The target is a DUF342 domain-containing protein from a Candidatus Woesearchaeota archaeon.

Target sequence: MTNPGESPGGNAGGGFGSSIGGLFSQKKSPQQQVDLELGGVVRDVTRRLKVLEERLTTDRKNIQLNQQNVLAASKKVNVEIKNTYLEINELKKELSLIKEQIAMLMTALKETASKEDVKTMEKYVDLWEPLNFVTKREVESLIRRIINEK

Starting minibinder: HSSYMSIFALLLGLLSLLRDMIREGASPKDVRKQINILMKIAEYVKKHRGKGKKDDEIYRDEEFKELLREFLEIIEEFERRKQ

Here is the predicted structure of the unmutated complex.
Amino acid sequence: MTNPGESPGGNAGGGFGSSIGGLFSQKKSPQQQVDLELGGVVRDVTRRLKVLEERLTTDRKNIQLNQQNVLAASKKVNVEIKNTYLEINELKKELSLIKEQIAMLMTALKETASKEDVKTMEKYVDLWEPLNFVTKREVESLIRRIINEK
Amino acid sequence: HSSYMSIFALLLGLLSLLRDMIREGASPKDVRKQINILMKIAEYVKKHRGKGKKDDEIYRDEEFKELLREFLEIIEEFERRKQ
Repeated sequence: MTNPGESPGGNAGGGFGSSIGGLFSQKKSPQQQVDLELGGVVRDVTRRLKVLEERLTTDRKNIQLNQQNVLAASKKVNVEIKNTYLEINELKKELSLIKEQIAMLMTALKETASKEDVKTMEKYVDLWEPLNFVTKREVESLIRRIINEK
Repeated sequence: HSSYMSIFALLLGLLSLLRDMIREGASPKDVRKQINILMKIAEYVKKHRGKGKKDDEIYRDEEFKELLREFLEIIEEFERRKQ
């Protein structure tokens, strides 16, 4: 394994790579340039990793805040649903009371009825159509007339 | 006073006004107030007819008129709130 002249020429650094390197870094061998460039790449990758770690940490914090915000919003929605359910139940109770009060009112009205009132009621049934046309305004006008007379 | 309809017919008219108020979306609170007033009117009429008073005498009674006024005021307030 004898390499008489070819290996020393490569050691001179004056080969083809030495001539190009001589313009900018004559004191450095091709192996030293690779090592310097690799060191630069390692530092650049390391710097990028630190930036990425900081972004990841920030993203994790933002995710945690968003999770807390979602939980808070969910709790608020559940409270509103509960309050709506309670309001519905109260309305159901009020409707039941109104139905009972209407039944008692109808009984009270029947107790005020006389034979003449029964005939009046039969007239209203027979005149079904006319009552539909004039009930609201006519009744209000009658009430105001009663209140204001004398 | 002979120009008035019977009190029973008036009570049916008041019930019709209550029904219209309900159909037009009055709150349960306002509906209950109106029912209570109408119950008072019905009981007032029952009491005074039991004493033998005629419809004309009941129409002239200031307490009866005040109950009618209270009933009408709730309707008028409801109508204003709709606008």

All structures and binding outcomes here are computed predictions, not measurements.

The first variant makes V31M/N36E in helix 2 of the starting binder, which has no reliable placement on the target. Predicted binding is about the same. The variant finds no clear site either, and the starting design remains the current lead.

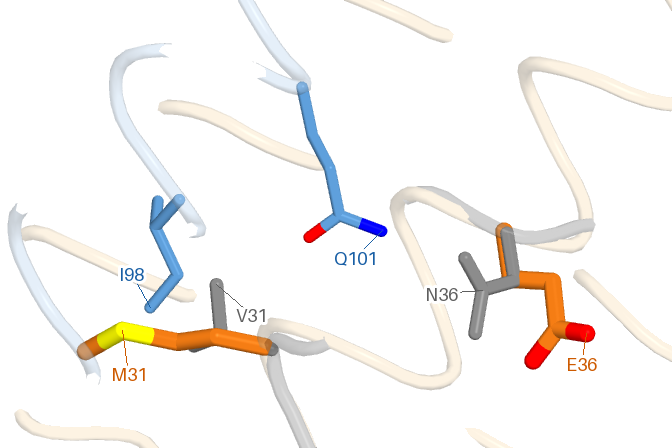
V31M/N36E near target I98 and Q101, with old side chains in gray, new ones in orange and target residues in blue. Here and below, any dashes link polar atoms that lie close in one sampled model; the description keeps to bonds found in a majority of the models.

A9F/G13M/L15R/S16G changes helix 1, again with no established contacts to go on. It is predicted to strengthen binding and becomes the current lead. The binder now settles with F9 against target T120 and L127, M13 against target V139, and R15 along target M106 and L109, while G16 makes no consistent contact. The larger nonpolar side chains at 9 and 13 probably supply a missing packing surface, though no edit is tested alone.

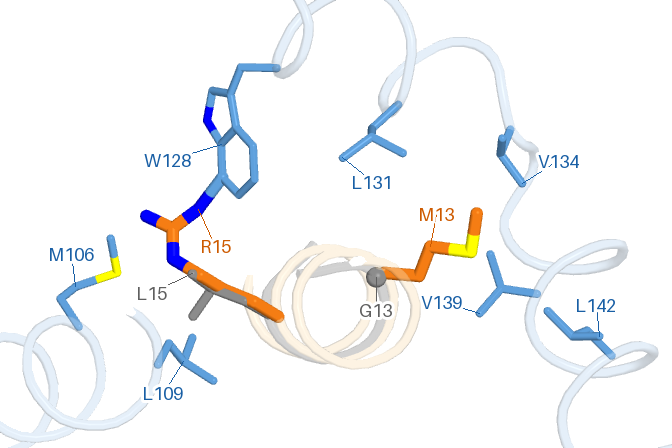
L15R and G13M with target M106, L109, W128, L131, V134, V139 and L142.

R49I/E79Q replaces two charged residues. In helix 2, R49 forms a salt bridge with target D117 and a hydrogen bond to the backbone of target T112; in helix 4, E79 pairs with target K136. The variant comes out far behind in the prediction and has no dependable placement. Neither replacement can form a salt bridge, which may explain the loss.

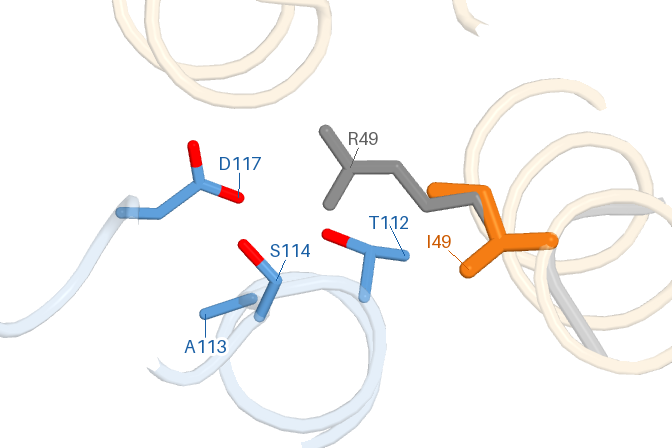
R49I overlaid on the current lead's pose, beside target T112, A113, S114 and D117.

In R32K/K65A/L72K, the original R32 lies against target I98, K65 touches target I147 and the E149 backbone, and L72 rests on target E140, I143 and R144. The edits are predicted to weaken binding. The binding site becomes uncertain, perhaps because alanine shortens the reach of position 65 and K72 brings a positive charge toward target R144.

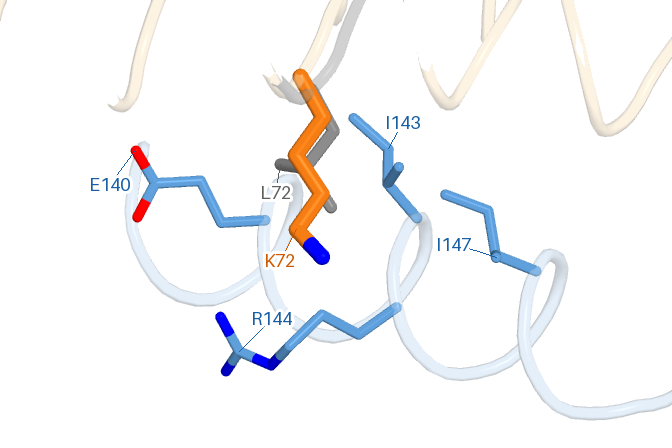
L72K among target E140, I143, R144 and I147.

F9N/R15V/R19N returns to helix 1, where F9 covers target T120 and L127, R15 meets target M106 and L109, and R19 has no regular partner. This variant falls behind in the prediction. Its contacts cannot be assigned, but a small polar asparagine seems a poor substitute for the ring at 9.

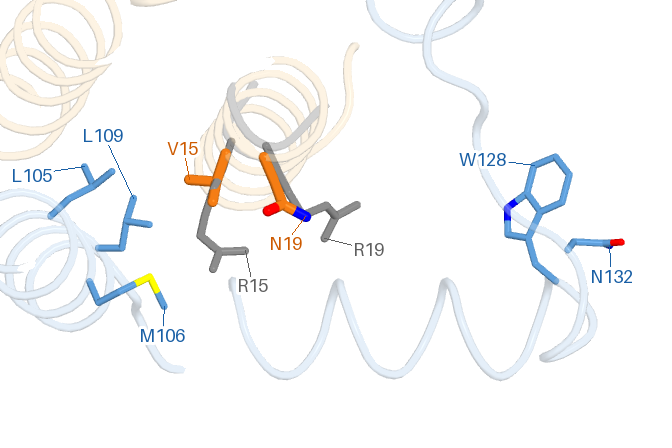
R15V and R19N near target L105, M106, L109, W128 and N132.

Y4G/R32T/R49K/Q83S includes the loop residue Y4, which lies on target L142 and I146 and hydrogen-bonds to target E149. R32 contacts target I98, R49 holds target T112 and D117, and Q83 is free. Predicted binding weakens sharply, and no clear arrangement emerges. Losing the whole tyrosine side chain is a plausible cause, although the edits are not separated.

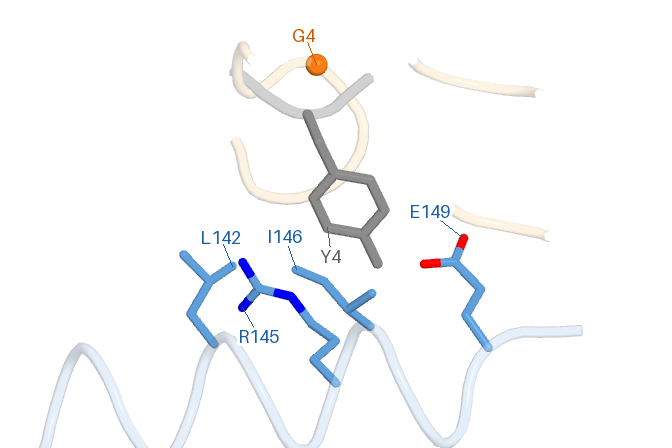
Y4G superimposed on the current lead's pose, with target L142, R145, I146 and E149.

Next is L11Q/D20E/R32F. L11 sits against target L109 and T112, D20 grazes target K136, and R32 leans on target I98. The prediction puts the variant far behind, without a settled interface. Glutamine may be too polar for the patch under position 11, and a rigid ring at 32 may fit poorly.

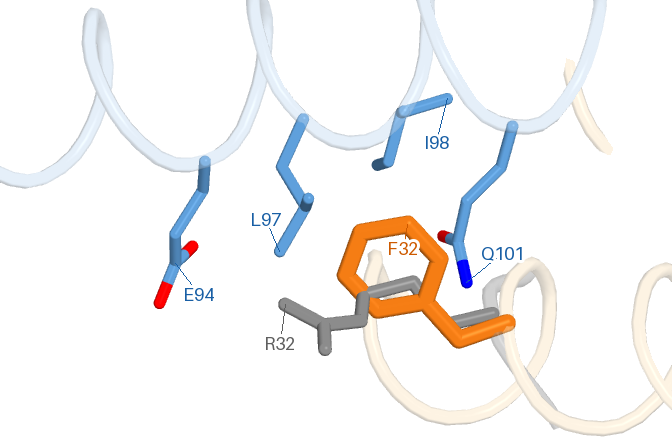
R32F laid onto the current lead's pose, near target E94, L97, I98 and Q101.

L14F/V31I/R49Q enlarges L14, which touches target I143, and V31, which touches target I98, and neutralizes the partner of target D117. It is predicted to weaken binding greatly. The binder's position is unresolved; crowding and the missing charge are both possible reasons.

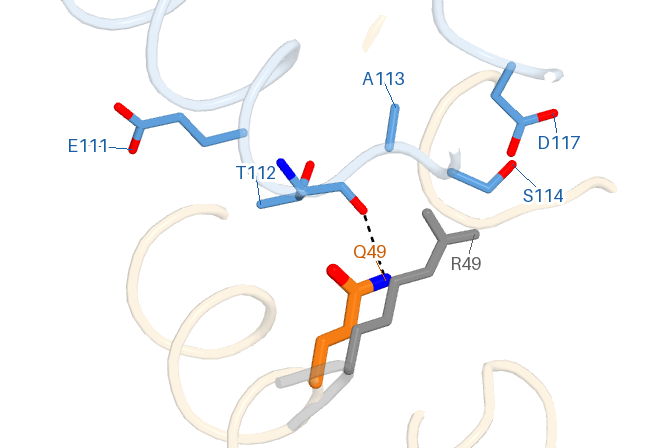
R49Q beside target E111, T112, A113, S114 and D117.

Y4F/L14I/R49Y/E79V alters the residues that meet target E149, I143, D117 and K136, respectively. It too comes out far behind in the prediction, with no reliable docking. The hydroxyl at 4 and two salt-bridging charges disappear together, suggesting that hydrophobic bulk cannot stand in for these polar contacts.

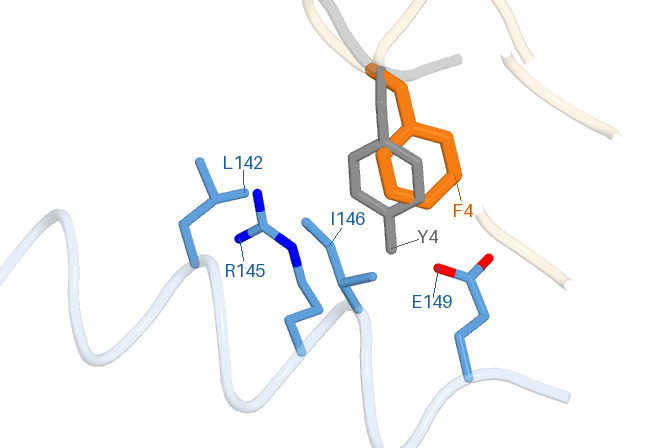
Y4F overlaid on the current lead's pose, with target L142, R145, I146 and E149.

F8M/R32E changes F8, nestled against target A113, D117 and M121, and R32, on target I98. Modelled binding is much weaker and the placement is uncertain. Flexible methionine may fill the ring's space poorly, while glutamate at 32 could be repelled by nearby target E94.

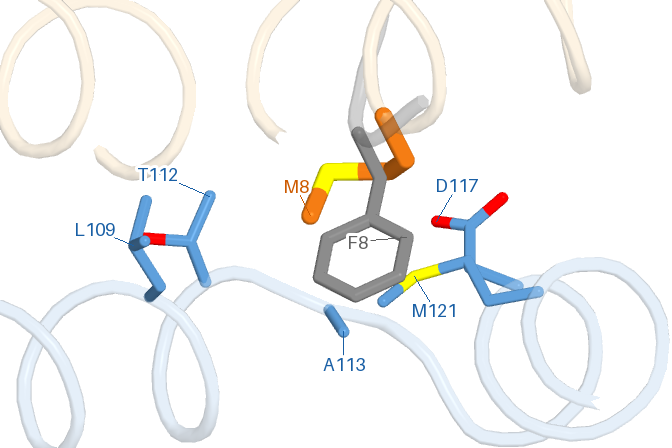
F8M among target L109, T112, A113, D117 and M121.

In R19L/P28N/L68Y/E79D, R19 starts without a stable contact, P28 touches target E94, L68 covers target I146 and I147, and E79 pairs with target K136. The variant trails by a wide margin in the prediction. With no defined interface the cause is unclear, though tyrosine may be too large or polar for the isoleucine pair.

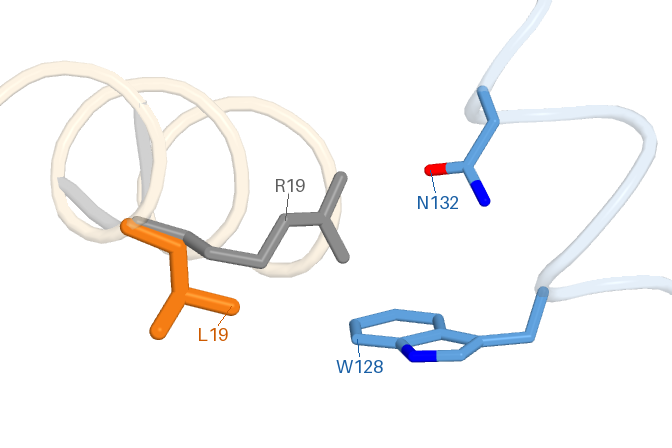
R19L placed on the current lead's pose, near target W128 and N132.

L10F/A42V/E43N edits L10, which contacts target I146, along with A42 and E43, which respectively rest on and brush target A108. It is predicted to strengthen binding greatly and becomes the current lead. F10 spans target L142, I143 and I146, V42 reaches target L109 as well as A108, and N43 stays peripheral. Binder F8 and L12 also gain target L109, and binder M39 shifts from target A108 to M104. Fuller packing against both target helices is the likely reason, though removing the charge at 43 could contribute.

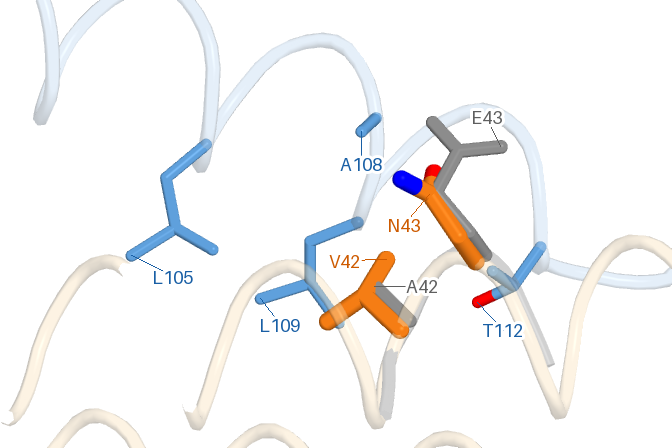
A42V and E43N facing target L105, A108, L109 and T112.

Before I22F/P28H/I35L/K65F, I22 skims target I102, P28 meets target E94, I35 lies on target Q101 and I102, and K65 contacts target I147 and the E149 backbone. The variant lands far behind in the prediction. H28 hydrogen-bonds to target E94 and touches target L95 and I98, L35 keeps the same partners, and F22 has none. F65 covers target I146 and I147 but loses the hydrogen bond, while binder M5, F8 and F9 lose target L142, L109 and L127, respectively. The added contacts may come at the cost of how helix 1 sits.

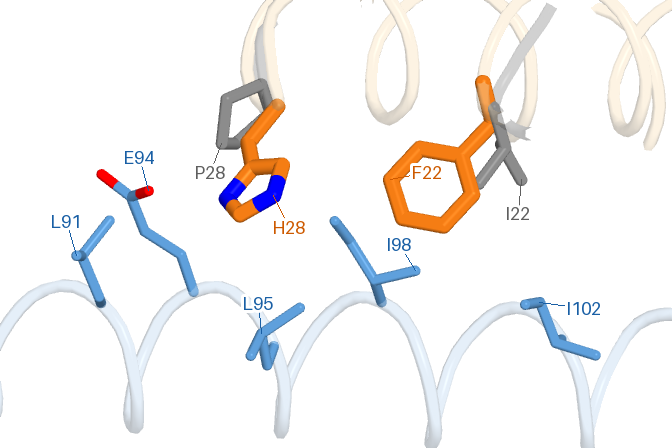
P28H and I22F with target L91, E94, L95, I98 and I102.

M5K/L38Y/N43V/R69E replaces residues that touch target L142, L105, A108 (only lightly) and I147, in that order. Predicted binding drops steeply, and the binder has no consistent placement. A charge beside target L142 or a bulky tyrosine against target L105 could disrupt the nonpolar packing.

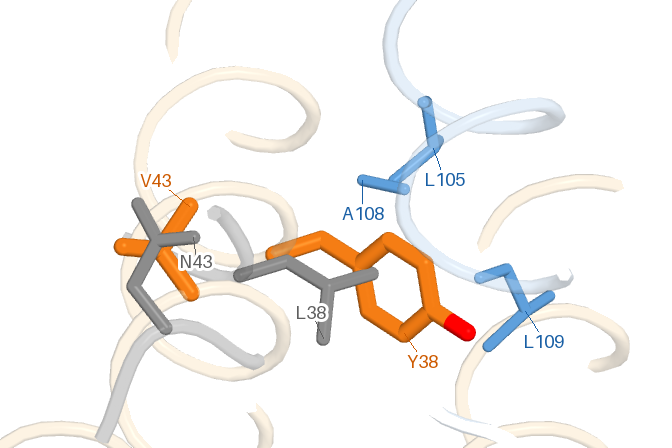
L38Y and N43V near target L105, A108 and L109.

F9A/R15L/R49K revisits F9, now on target T120, M121 and L127, and R15, which adds bonds to target E129 and the W128 backbone to its earlier packing. R49 still holds target T112 and D117. The edits are predicted to weaken binding greatly. A9 loses steady contact, L15 keeps only target M106, and K49 just reaches its partners. Binder F8 and L12 also lose target W128, and binder M13 loses target P130, suggesting a broader loosening of helix 1.

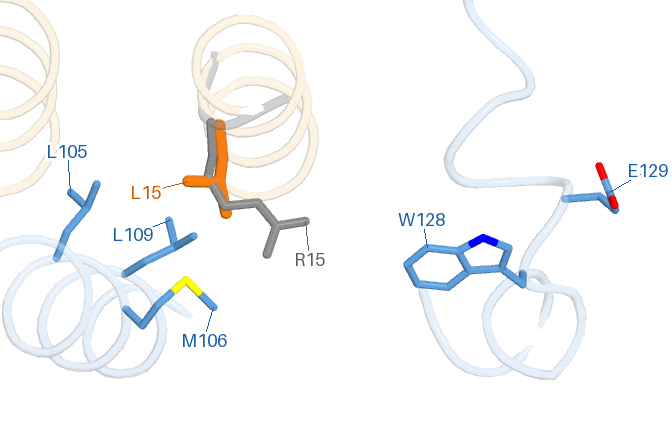
R15L with target L105, M106, L109, W128 and E129.

S2P/D20E changes S2, a loop residue hydrogen-bonded to target E149, and D20, at the edge of target K136. The variant comes out ahead in the prediction and is carried forward as the current lead. P2 trades the hydrogen bond for packing against target R145 and E149, while E20 only brushes target L131 and K136. Proline may help by stiffening the loop, but its effect is not isolated.

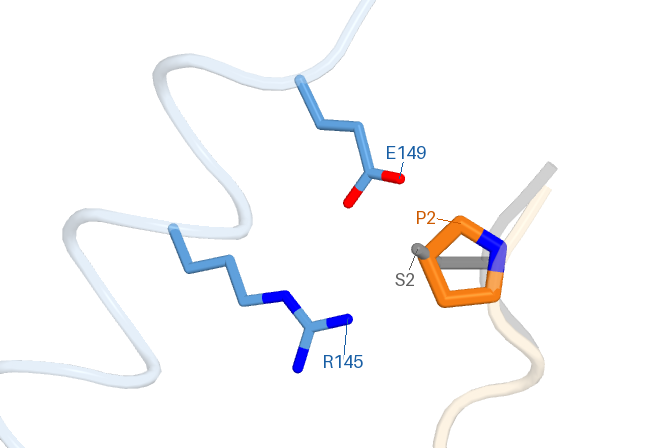
S2P beside target R145 and E149.

P2R/I35T/K46Y replaces that proline, the I35 that lies on target Q101 and I102, and the K46 that pairs with target E111. Binding is predicted to be much weaker, with no trustworthy placement. Arginine may repel target R145, threonine offers less nonpolar surface, and tyrosine cannot keep the salt bridge.

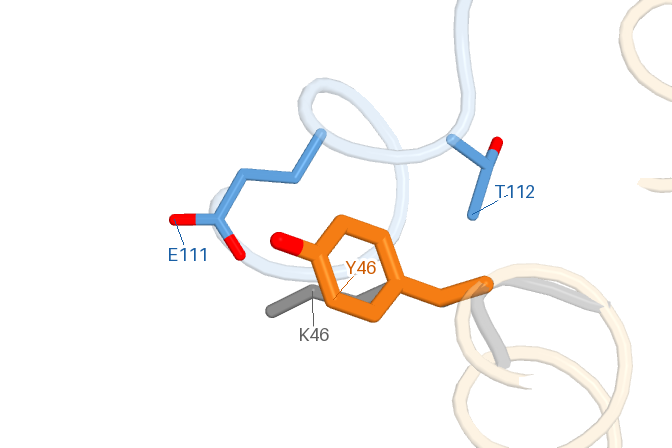
K46Y superimposed on the current lead's pose, next to target E111 and T112.

R32T/R49K/E62P/E79D involves the salt bridges from R32 to target E94, R49 to target D117 and E79 to target K136; E62 has no lasting contact. The prediction is about level, so the current lead stays. T32 grazes target I98 and Q101, K49 keeps only the bond to the target T112 backbone, and P62 remains free. D79 still pairs with target K136, and binder K46 gains target A108. The bridges at 32 and 49 thus appear dispensable here, perhaps because the surrounding interface is now better packed.

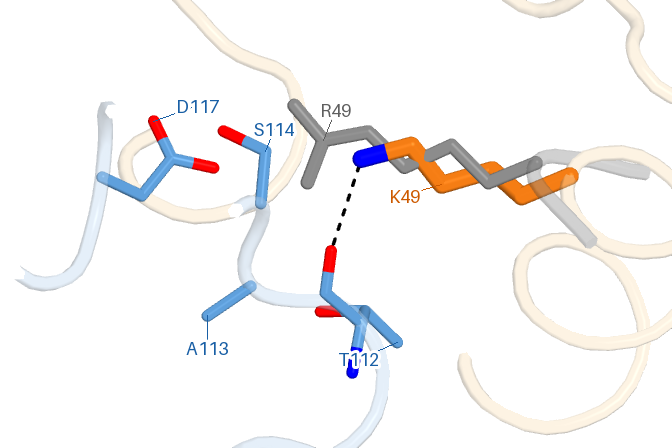
R49K near target T112, A113, S114 and D117.

With F10K/R19L/N43V, the outgoing F10 covers target L142, I143 and I146, R19 now pairs with target E129, and N43 skims target A108. The variant comes out behind in the prediction. K10 retains target L142 and I146 but not I143, and L19 and V43 make no stable contact. Binder Y4 loses its packing and hydrogen bond, while binder P2, F9 and L68 gain target V134, D117 and I143, respectively. A charge on the hydrophobic patch and the lost salt bridge probably outweigh those gains.

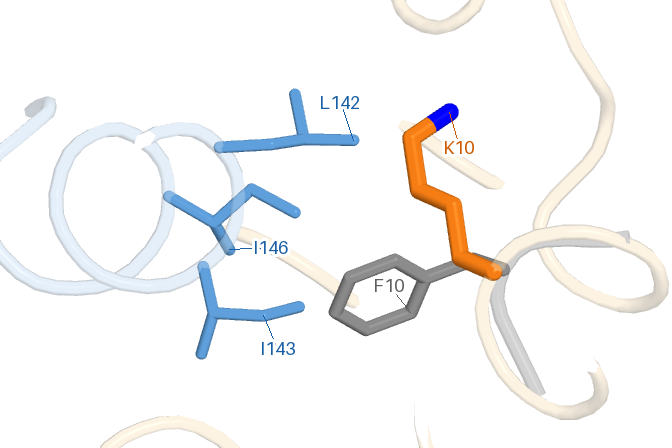
F10K against target L142, I143 and I146.

The best design overall combines A9F/G13M/L15R/S16G, L10F/A42V/E43N and S2P/D20E. It has a confidently modelled interface and comes out far ahead of the start in the prediction.

Final sequence: HPSYMSIFFFLLMLRGLLREMIREGASPKDVRKQINILMKIVNYVKKHRGKGKKDDEIYRDEEFKELLREFLEIIEEFERRKQ

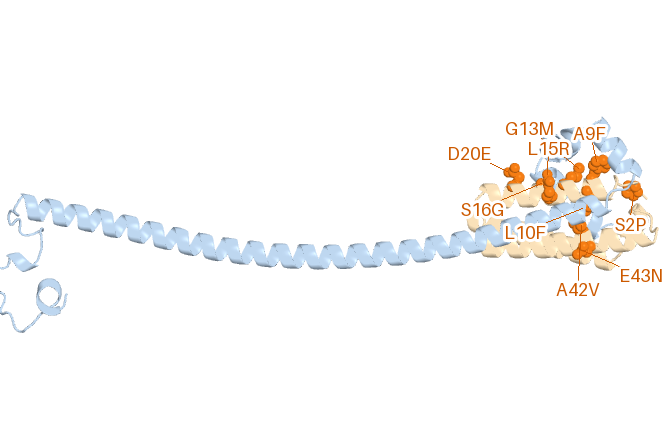
The whole final complex, with the target in pale blue, the binder in pale orange and side chains that differ from the start as orange spheres.

Against this target, the predictions favor large hydrophobic side chains on binder helix 1: F8, F9 and L12 around target M121, F10 on target L142, I143 and I146, and M13 on target P130 and V139. Aliphatic residues extend that surface, with L11, I35, L38 and V42 along target I102 to T112, and L68 and L72 around target I143 and I147.

At the edges, the favored design places P2 and Y4 by target E149, R15 and R19 by target E129, and K46 by target E111. Keeping a positive side chain at binder position 49 and an acidic one at 79 looks safest, with some latitude in length. Because the edits come in groups, these preferences are inferences. The predictions generally disfavor removing the aromatic rings at 4, 8, 9 and 10, putting polar or charged groups in place of packed hydrophobic residues, and gaining peripheral contacts at the expense of helix 1.